Q: The target is the ribonuclease P protein component from Bacteroidales.

Target sequence: MENDMNIFADRNTFRKAEHLCLKRDLDTLFAEGKSFVCFPFRITYRFCERDGAPAKIVVIAQKKRFKRAYQRVELRRLMRESYRVNKHPLVSELINKNVGMHIAFVYVDQKIEPYAFFDKKMKLAITKLNAIVAEK

Starting minibinder: DEEWEEKNKPEFLKRREKILEYMKRKGYSGELIKKALEVHDDMFKRKILLVFDPDDEEGIQDAVDYLLDLLNQ

Backbone model:
Amino acid sequence: MENDMNIFADRNTFRKAEHLCLKRDLDTLFAEGKSFVCFPFRITYRFCERDGAPAKIVVIAQKKRFKRAYQRVELRRLMRESYRVNKHPLVSELINKNVGMHIAFVYVDQKIEPYAFFDKKMKLAITKLNAIVAEK
Amino acid sequence: DEEWEEKNKPEFLKRREKILEYMKRKGYSGELIKKALEVHDDMFKRKILLVFDPDDEEGIQDAVDYLLDLLNQ
């Protein structure tokens, strides 16, 4: 049975609809969003009316910190992968509250950490985001 | 705004205490402890909460290292 939970919350997928890609949306997120730091991530978020996927995210590895393209590609891969496998409680809560969220994860560490570090810290970041949604 | 500060103040203060306790236990100088806490306080004044598991020593270490890195920027 295919429903919102099956599509967005119960699967370890990262569909095109979950990508925050429109310039206007990104500009609004960074202009109006709230932030916290869960090292190695600086996380900026805003609530919005739901437009397809409950959560839309962008991952950012800044050129000023990591000069080589392959470093930034690897960082984005690690952030996307750790989000993809850990997102479910957040997505479930957004669906239950019938609200959307735009989220940016900016990598702020000086070095590329192992995946296990990303996984551990992404779980904590998602837990904080879930608590924020639950209090809405 | 005031609602944000009121809501987040307990979490901020708990983590502030954990940072202080950790840095004292590890033998950081009083000067360095003061500077790290000032960075943490400034983040809160700018409405940015520093999130880590207060019961996870490695997580506290990572948070302290991050604060000290900000001092050197």
């Amino acid at each position: 049975m295919e429903n919102d939970m099956n599509i967005f919350a119960d699967r370890n997928t990262f569909r095109k609809a979950e990508h925050l890609c429109l310039k206007r949306d990104l500009d609004t997120l960074f202009a109006e969003g709230k932030s916290f730091v869960c090292f190695p991530f600086r996380i900026t978020y805003r609530f919005c009316e739901r437009d397809g996927a409950p959560a839309k995210i962008v991952v950012i590895a800044q050129k000023k910190r990591f000069k080589r393209a392959y470093q930034r590609v690897e960082l984005r891969r690690l952030m996307r992968e750790s989000y993809r496998v850990n997102k479910h409680p957040l997505v479930s809560e957004l669906i239950n509250k019938n609200v959307g969220m735009h989220i940016a994860f900016v990598y702020v560490d000086q070095k590329i950490e192992p995946y296990a570090f990303f996984d551990k810290k992404m779980k904590l970041a998602i837990t904080k985001l879930n608590a924020i949604v639950a209090e809405k | 705004d005031e609602e944000w500060e009121e809501k987040n103040k307990p979490e901020f203060l708990k983590r502030r205490e954990k940072i202080l306790e950790y840095m004292k236990r590890k033998g950081y100088s009083g000067e360095l402890i003061k500077k790290a806490l000032e960075v943490h306080d400034d983040m809160f004044k700018r409405k940015i909460l520093l999130v880590f598991d207060p019961d996870d020593e490695e997580g506290i270490q990572d948070a302290v290292d991050y604060l000290l890195d900000l001092l050197n920027q």

A: All structures and binding outcomes here are computed, and none has been checked by experiment.

Q: The binder's loop residue I48 rests against S35 and F36 of the target. What does I48->K do?

A: The predicted effect is strongly negative. The lysine finds no lasting partner, and the binder adopts a different pose. Isoleucine probably supplies nonpolar packing that holds the loop in place. The starting design remains the parent sequence, on which the next variant is built.

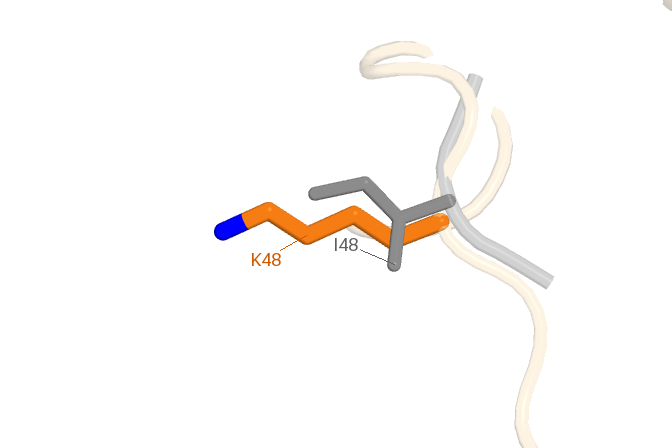
The I48->K site, with the old binder laid onto the new pose, the old side chain gray and the new one orange; target residues, blue in close-ups, are too distant to appear. Only one of the repeated predictions is pictured each time, with dashes for its possible hydrogen bonds; the discussion ignores those that don't recur across predictions.

Q: Y66, in the binder's third helix, lies against the target's V37, F39 and V108. How does Y66->V fare?

A: It is heavily disfavored by the calculation, which can no longer place the binder reliably. Valine is hydrophobic, but probably too short to cover this patch as the tyrosine ring does.

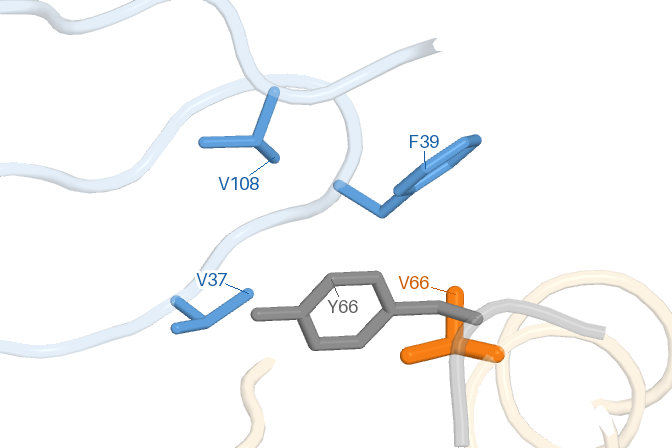
Y66->V with target residues V37, F39 and V108.

Q: On the same helix, D62 touches the target's F117 and forms a salt bridge with its K121. What about D62->M?

A: This swap is predicted to diminish binding sharply, and no dependable pose emerges. Methionine could in principle suit a phenylalanine neighbor, but it cannot pair with lysine, so the lost charge is a likely cause.

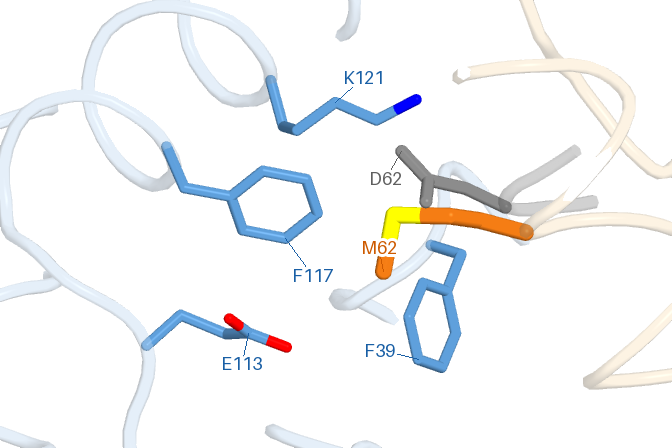
D62->M with target residues F39, E113, F117 and K121.

Q: G59, also in that helix, only grazes the target's K121. What happens with G59->L?

A: The calculation strongly disfavors it. Leucine does meet the target's K121 and L124, but the binder's V51 loses contact with target C38, and its D62 with target F117. The added bulk seems to make local contacts at the expense of the surrounding fit.

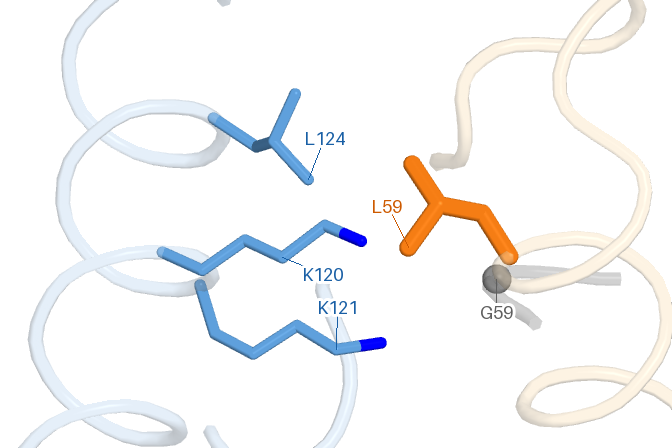
G59->L beside the target's K120, K121 and L124.

Q: The binder's loop residue L49 makes a backbone hydrogen bond with the backbone of target V37. What comes of L49->K?

A: Predicted binding is about the same, and the swap is not kept. The hydrogen bond survives, which may explain the tolerance, since it needs no particular side chain. The new lysine does sit near the like-charged target K128, and the binder loses both the salt bridge from E11 to that residue and the contact from I48 to target S35, at little apparent cost.

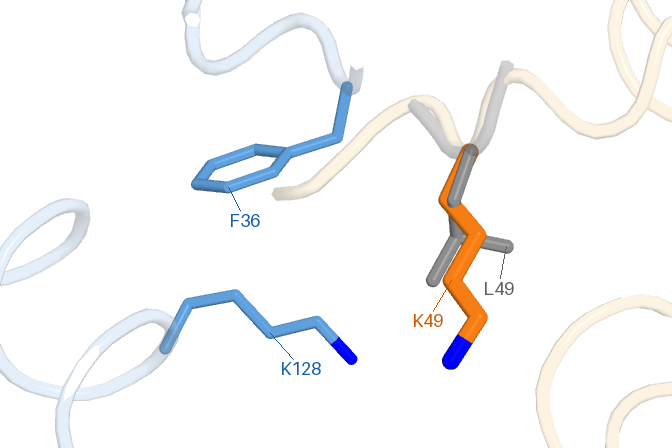
L49->K with target residues F36 and K128.

Q: Back at the binder's D62, next to target F117 and K121, what does D62->W give?

A: A large negative effect is predicted, with the binder's placement left uncertain. Tryptophan removes the charge that pairs with the target lysine, and its large ring may also be hard to accommodate.

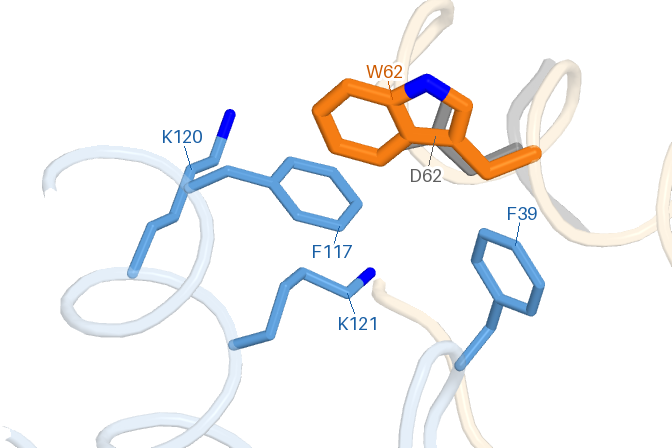
D62->W among the target's F39, F117, K120 and K121.

Q: E11, in the binder's first helix, has that salt bridge with target K128. How is E11->W judged?

A: It is predicted to weaken binding greatly. Tryptophan makes no persistent contact, while binder I48 parts from target S35 and binder Y66 from target V108. Losing the acid probably matters, though the L49->K variant loses the same bridge with little effect, so the bridge alone may not explain it.

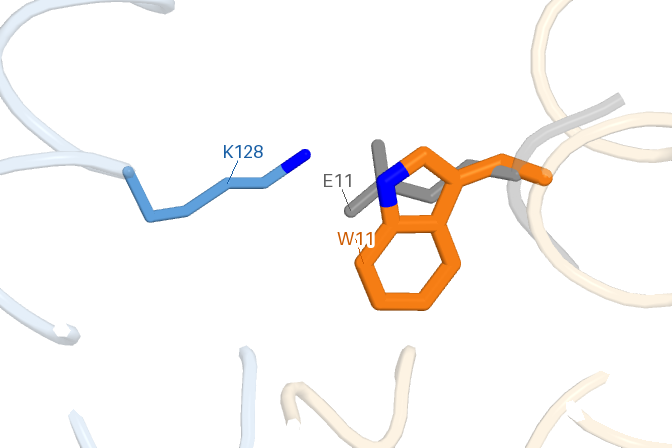
E11->W and the target's K128.

Q: Suppose the binder's Y66, on the target patch of V37, F39 and V108, takes a charge with Y66->R?

A: That variant is strongly disfavored in the prediction. The binder settles differently, with arginine touching the target's K16 and C21 and hydrogen bonding to the K16 backbone. Together with the valine result, this suggests that the original pose depends on a broad, largely nonpolar side chain here.

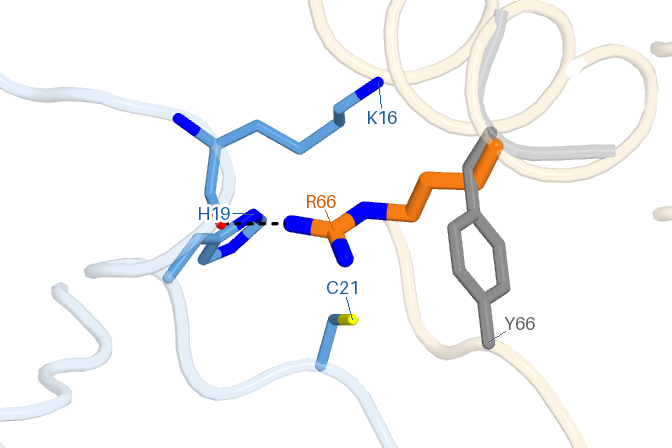
Y66->R with target residues K16, H19 and C21, the old binder laid onto the new pose.

Q: D62->F puts a phenyl ring where the binder's aspartate meets target F117 and K121. What is the result?

A: Predicted binding falls steeply, and the complex has no trustworthy arrangement. Methionine, tryptophan and phenylalanine all fare alike, which suggests that a small acid facing target K121 is worth more than extra hydrophobic surface beside F117.

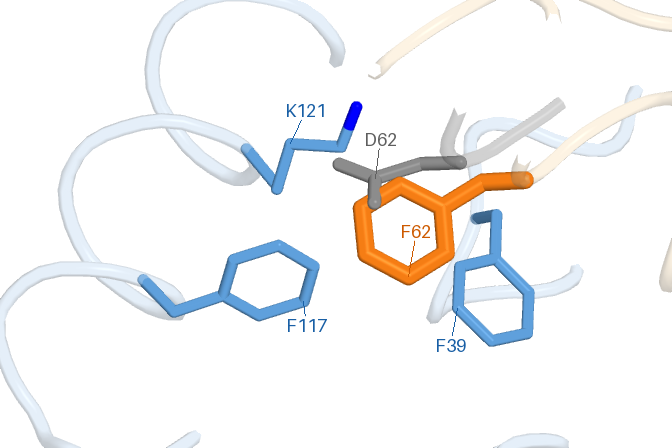
D62->F with the target's F39, F117 and K121.

Q: V51, in the binder's loop, nestles against target F36, C38 and K128 and shares a backbone hydrogen bond with target V37. What does V51->K do?

A: Its predicted effect is very negative, and no reliable binding mode is found. A long, charged side chain is probably a poor match for this mostly nonpolar site, especially with a target lysine at its edge.

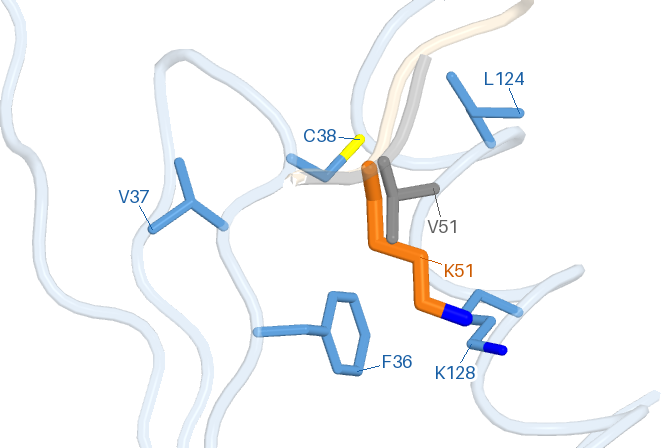
V51->K laid onto the earlier design's pose, with target residues F36, V37, C38, L124 and K128.

Q: And V51->T, at the same spot against target F36, C38 and K128?

A: This too is heavily disfavored by the calculation, with no convincing pose. Threonine has nearly the shape of valine but replaces a methyl group with a hydroxyl. Burying that polar group is likely costly, so both swaps point to a need for a nonpolar side chain.

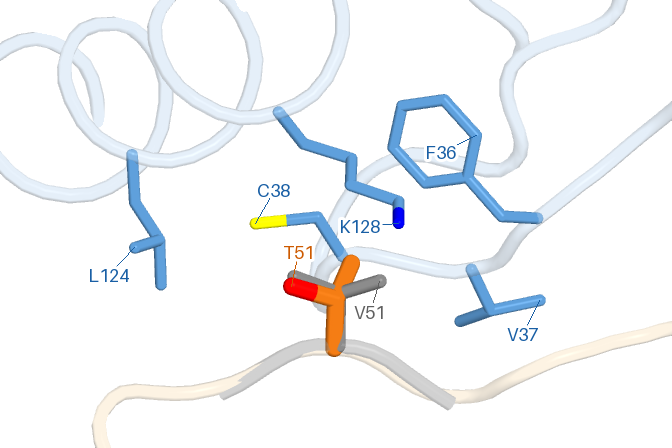
V51->T superposed on the earlier design's pose, with the target's F36, V37, C38, L124 and K128.

Q: The binder's G59 hardly reaches target K121. How does G59->A turn out?

A: It is predicted to diminish binding by a wide margin. Alanine likewise only brushes that lysine, so the contacts do not explain the drop. Since leucine is also disfavored, the fit may require having no side chain here.

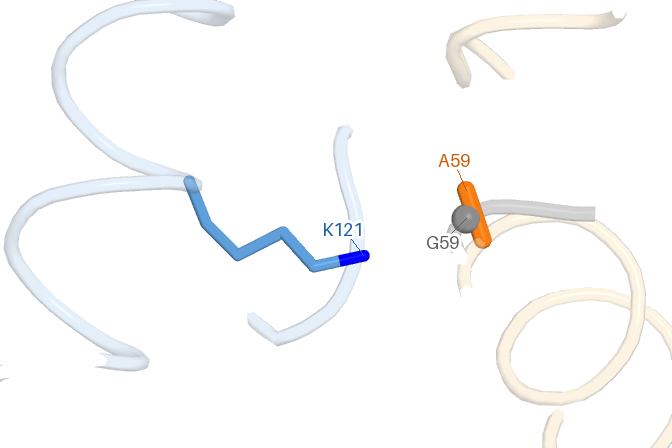
G59->A beside target residue K121.

Q: W4, in the binder's first helix, has no consistent contact with the target. What about W4->L?

A: The swap is predicted to boost binding. Leucine lies against the target's K34, plausibly fitting along the hydrocarbon part of the lysine in a way the bulky indole does not. This variant becomes the parent sequence.

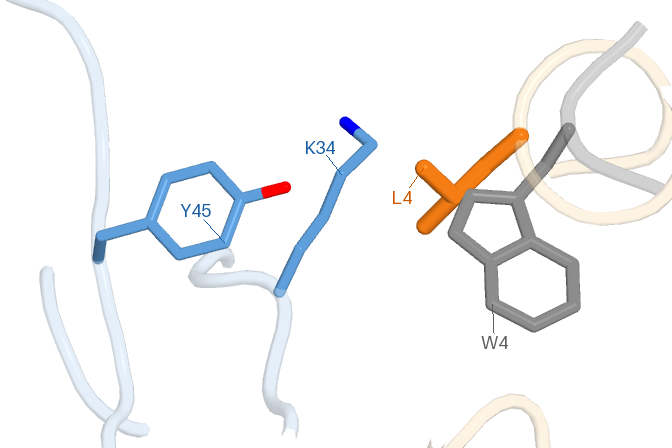
W4->L with target residues K34 and Y45.

Q: E11->K reverses the charge of the binder residue that pairs with target K128. What follows?

A: The computed effect is strongly negative. Two positive side chains now sit close together, so repulsion probably replaces attraction. Both this and the tryptophan result are consistent with a preference for an acid at position 11.

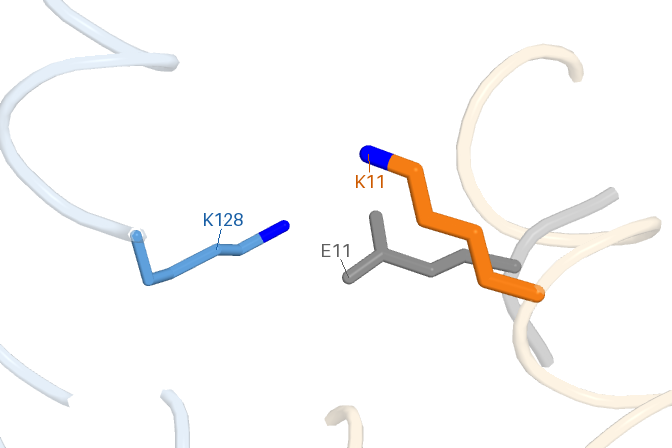
E11->K with target residue K128.

Q: The binder's L4 now touches target K34. How does L4->F compare?

A: It is disfavored by the calculation, so leucine stays. Phenylalanine, like tryptophan, fails to keep hold of the target. An aliphatic side chain appears to fit here better than an aromatic ring.

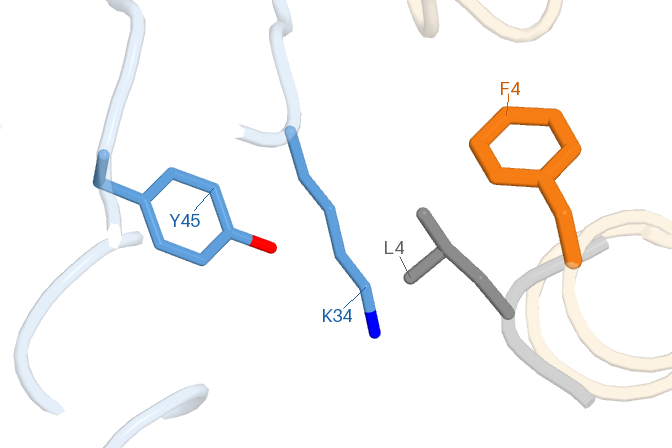
L4->F with the target's K34 and Y45.

Q: D69, in the binder's third helix, has no regular partner on the target. What does D69->R bring?

A: The predicted effect is positive. Arginine forms a salt bridge with the target's D109 and leans on its Q110, and elsewhere binder N8 gains a hydrogen bond to target K128. The longer, positive side chain likely exploits an acidic site that aspartate cannot. R69 joins L4 in the parent sequence.

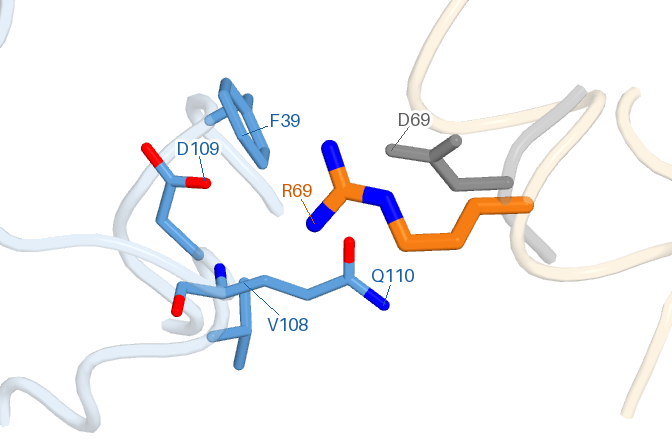
D69->R with target residues F39, V108, D109 and Q110.

Q: The binder's loop residue F52 makes only glancing contact with target L124. What happens with F52->L?

A: Binding is predicted to drop sharply. The pose shifts, bringing leucine against target F36 and K128. Binder L49 gains a backbone hydrogen bond with target S35 and contact with F36, and binder D56 pairs with target K128. However, the first helix loses its links from L4 to target K34 and from N8 and E11 to target K128. The phenylalanine may support the binder's own shape, keeping loop and helix aligned on the target together.

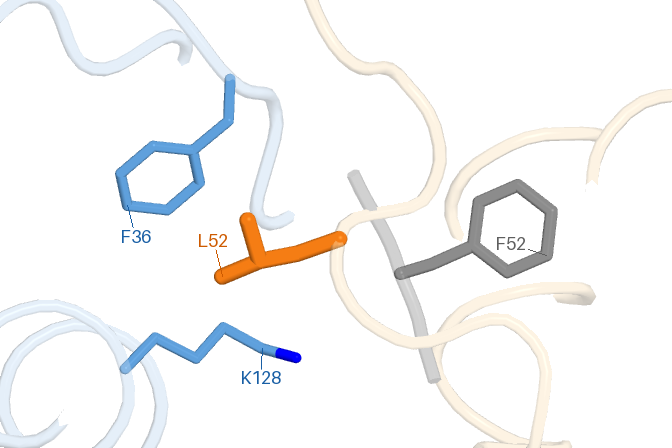
F52->L with target residues F36 and K128, the old binder laid onto the new pose.

Q: E2, in the binder's first helix, makes no sustained contact with the target. What is the effect of E2->R?

A: It is essentially neutral in the calculation. Arginine does not engage the target either, which is probably why the charge matters so little. The parent sequence keeps E2.

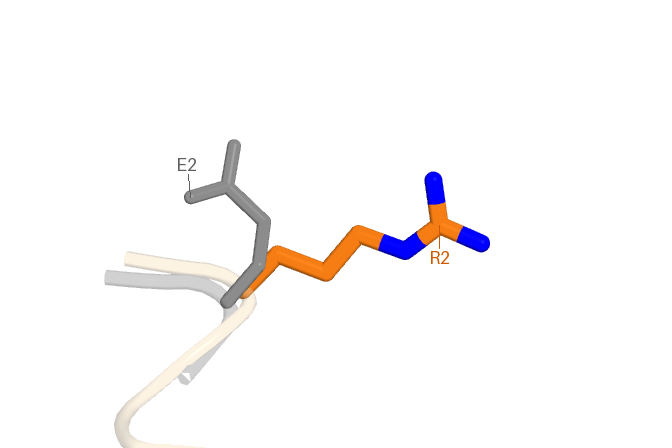
The E2->R site, with no target residue near enough to be drawn.

Q: Which design comes out best overall?

A: The one carrying W4->L + D69->R. The calculation favors it by a large margin over the start and models its interface with confidence.

Its sequence is: DEELEEKNKPEFLKRREKILEYMKRKGYSGELIKKALEVHDDMFKRKILLVFDPDDEEGIQDAVDYLLRLLNQ

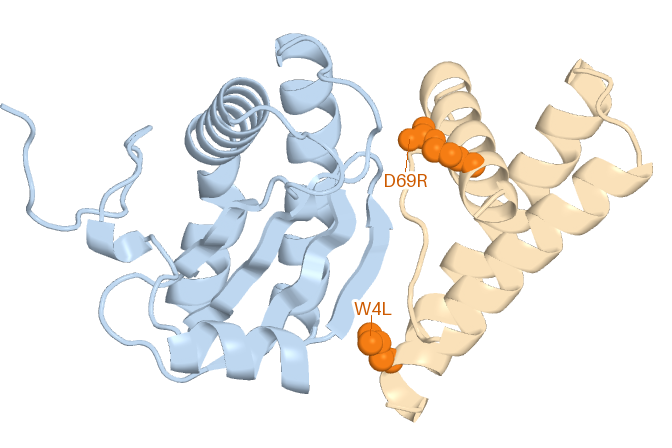
The whole final complex, with the target pale blue, the binder pale orange and the side chains from W4->L + D69->R as orange spheres.

Q: What does this target want from a binder?

A: The predictions favor a nonpolar loop lying along target residues S35 to C38. The binder's L49 and V51 hydrogen bond through their backbones to target V37, which binder M43 and L50 also touch. Binder I48 covers target S35 and F36, and V51 fits among target F36, C38, L124 and K128. On the third helix, the ring of Y66 is preferred over the target's V37, F39 and V108.

Around that core, they favor complementary charges. The binder's acids meet target lysines, E11 with K128, D56 and E58 with K120, and D62 with K121, while its R69 meets target D109. Leucine at binder position 4 adds contact with target K34.

The predictions argue against lysine at binder position 48, polar side chains at 51, a short or positive replacement for Y66, losing the acids at 11 and 62, and aromatic rings at 4. They also favor keeping the binder's G59 and F52, even though both make very little direct contact with the target.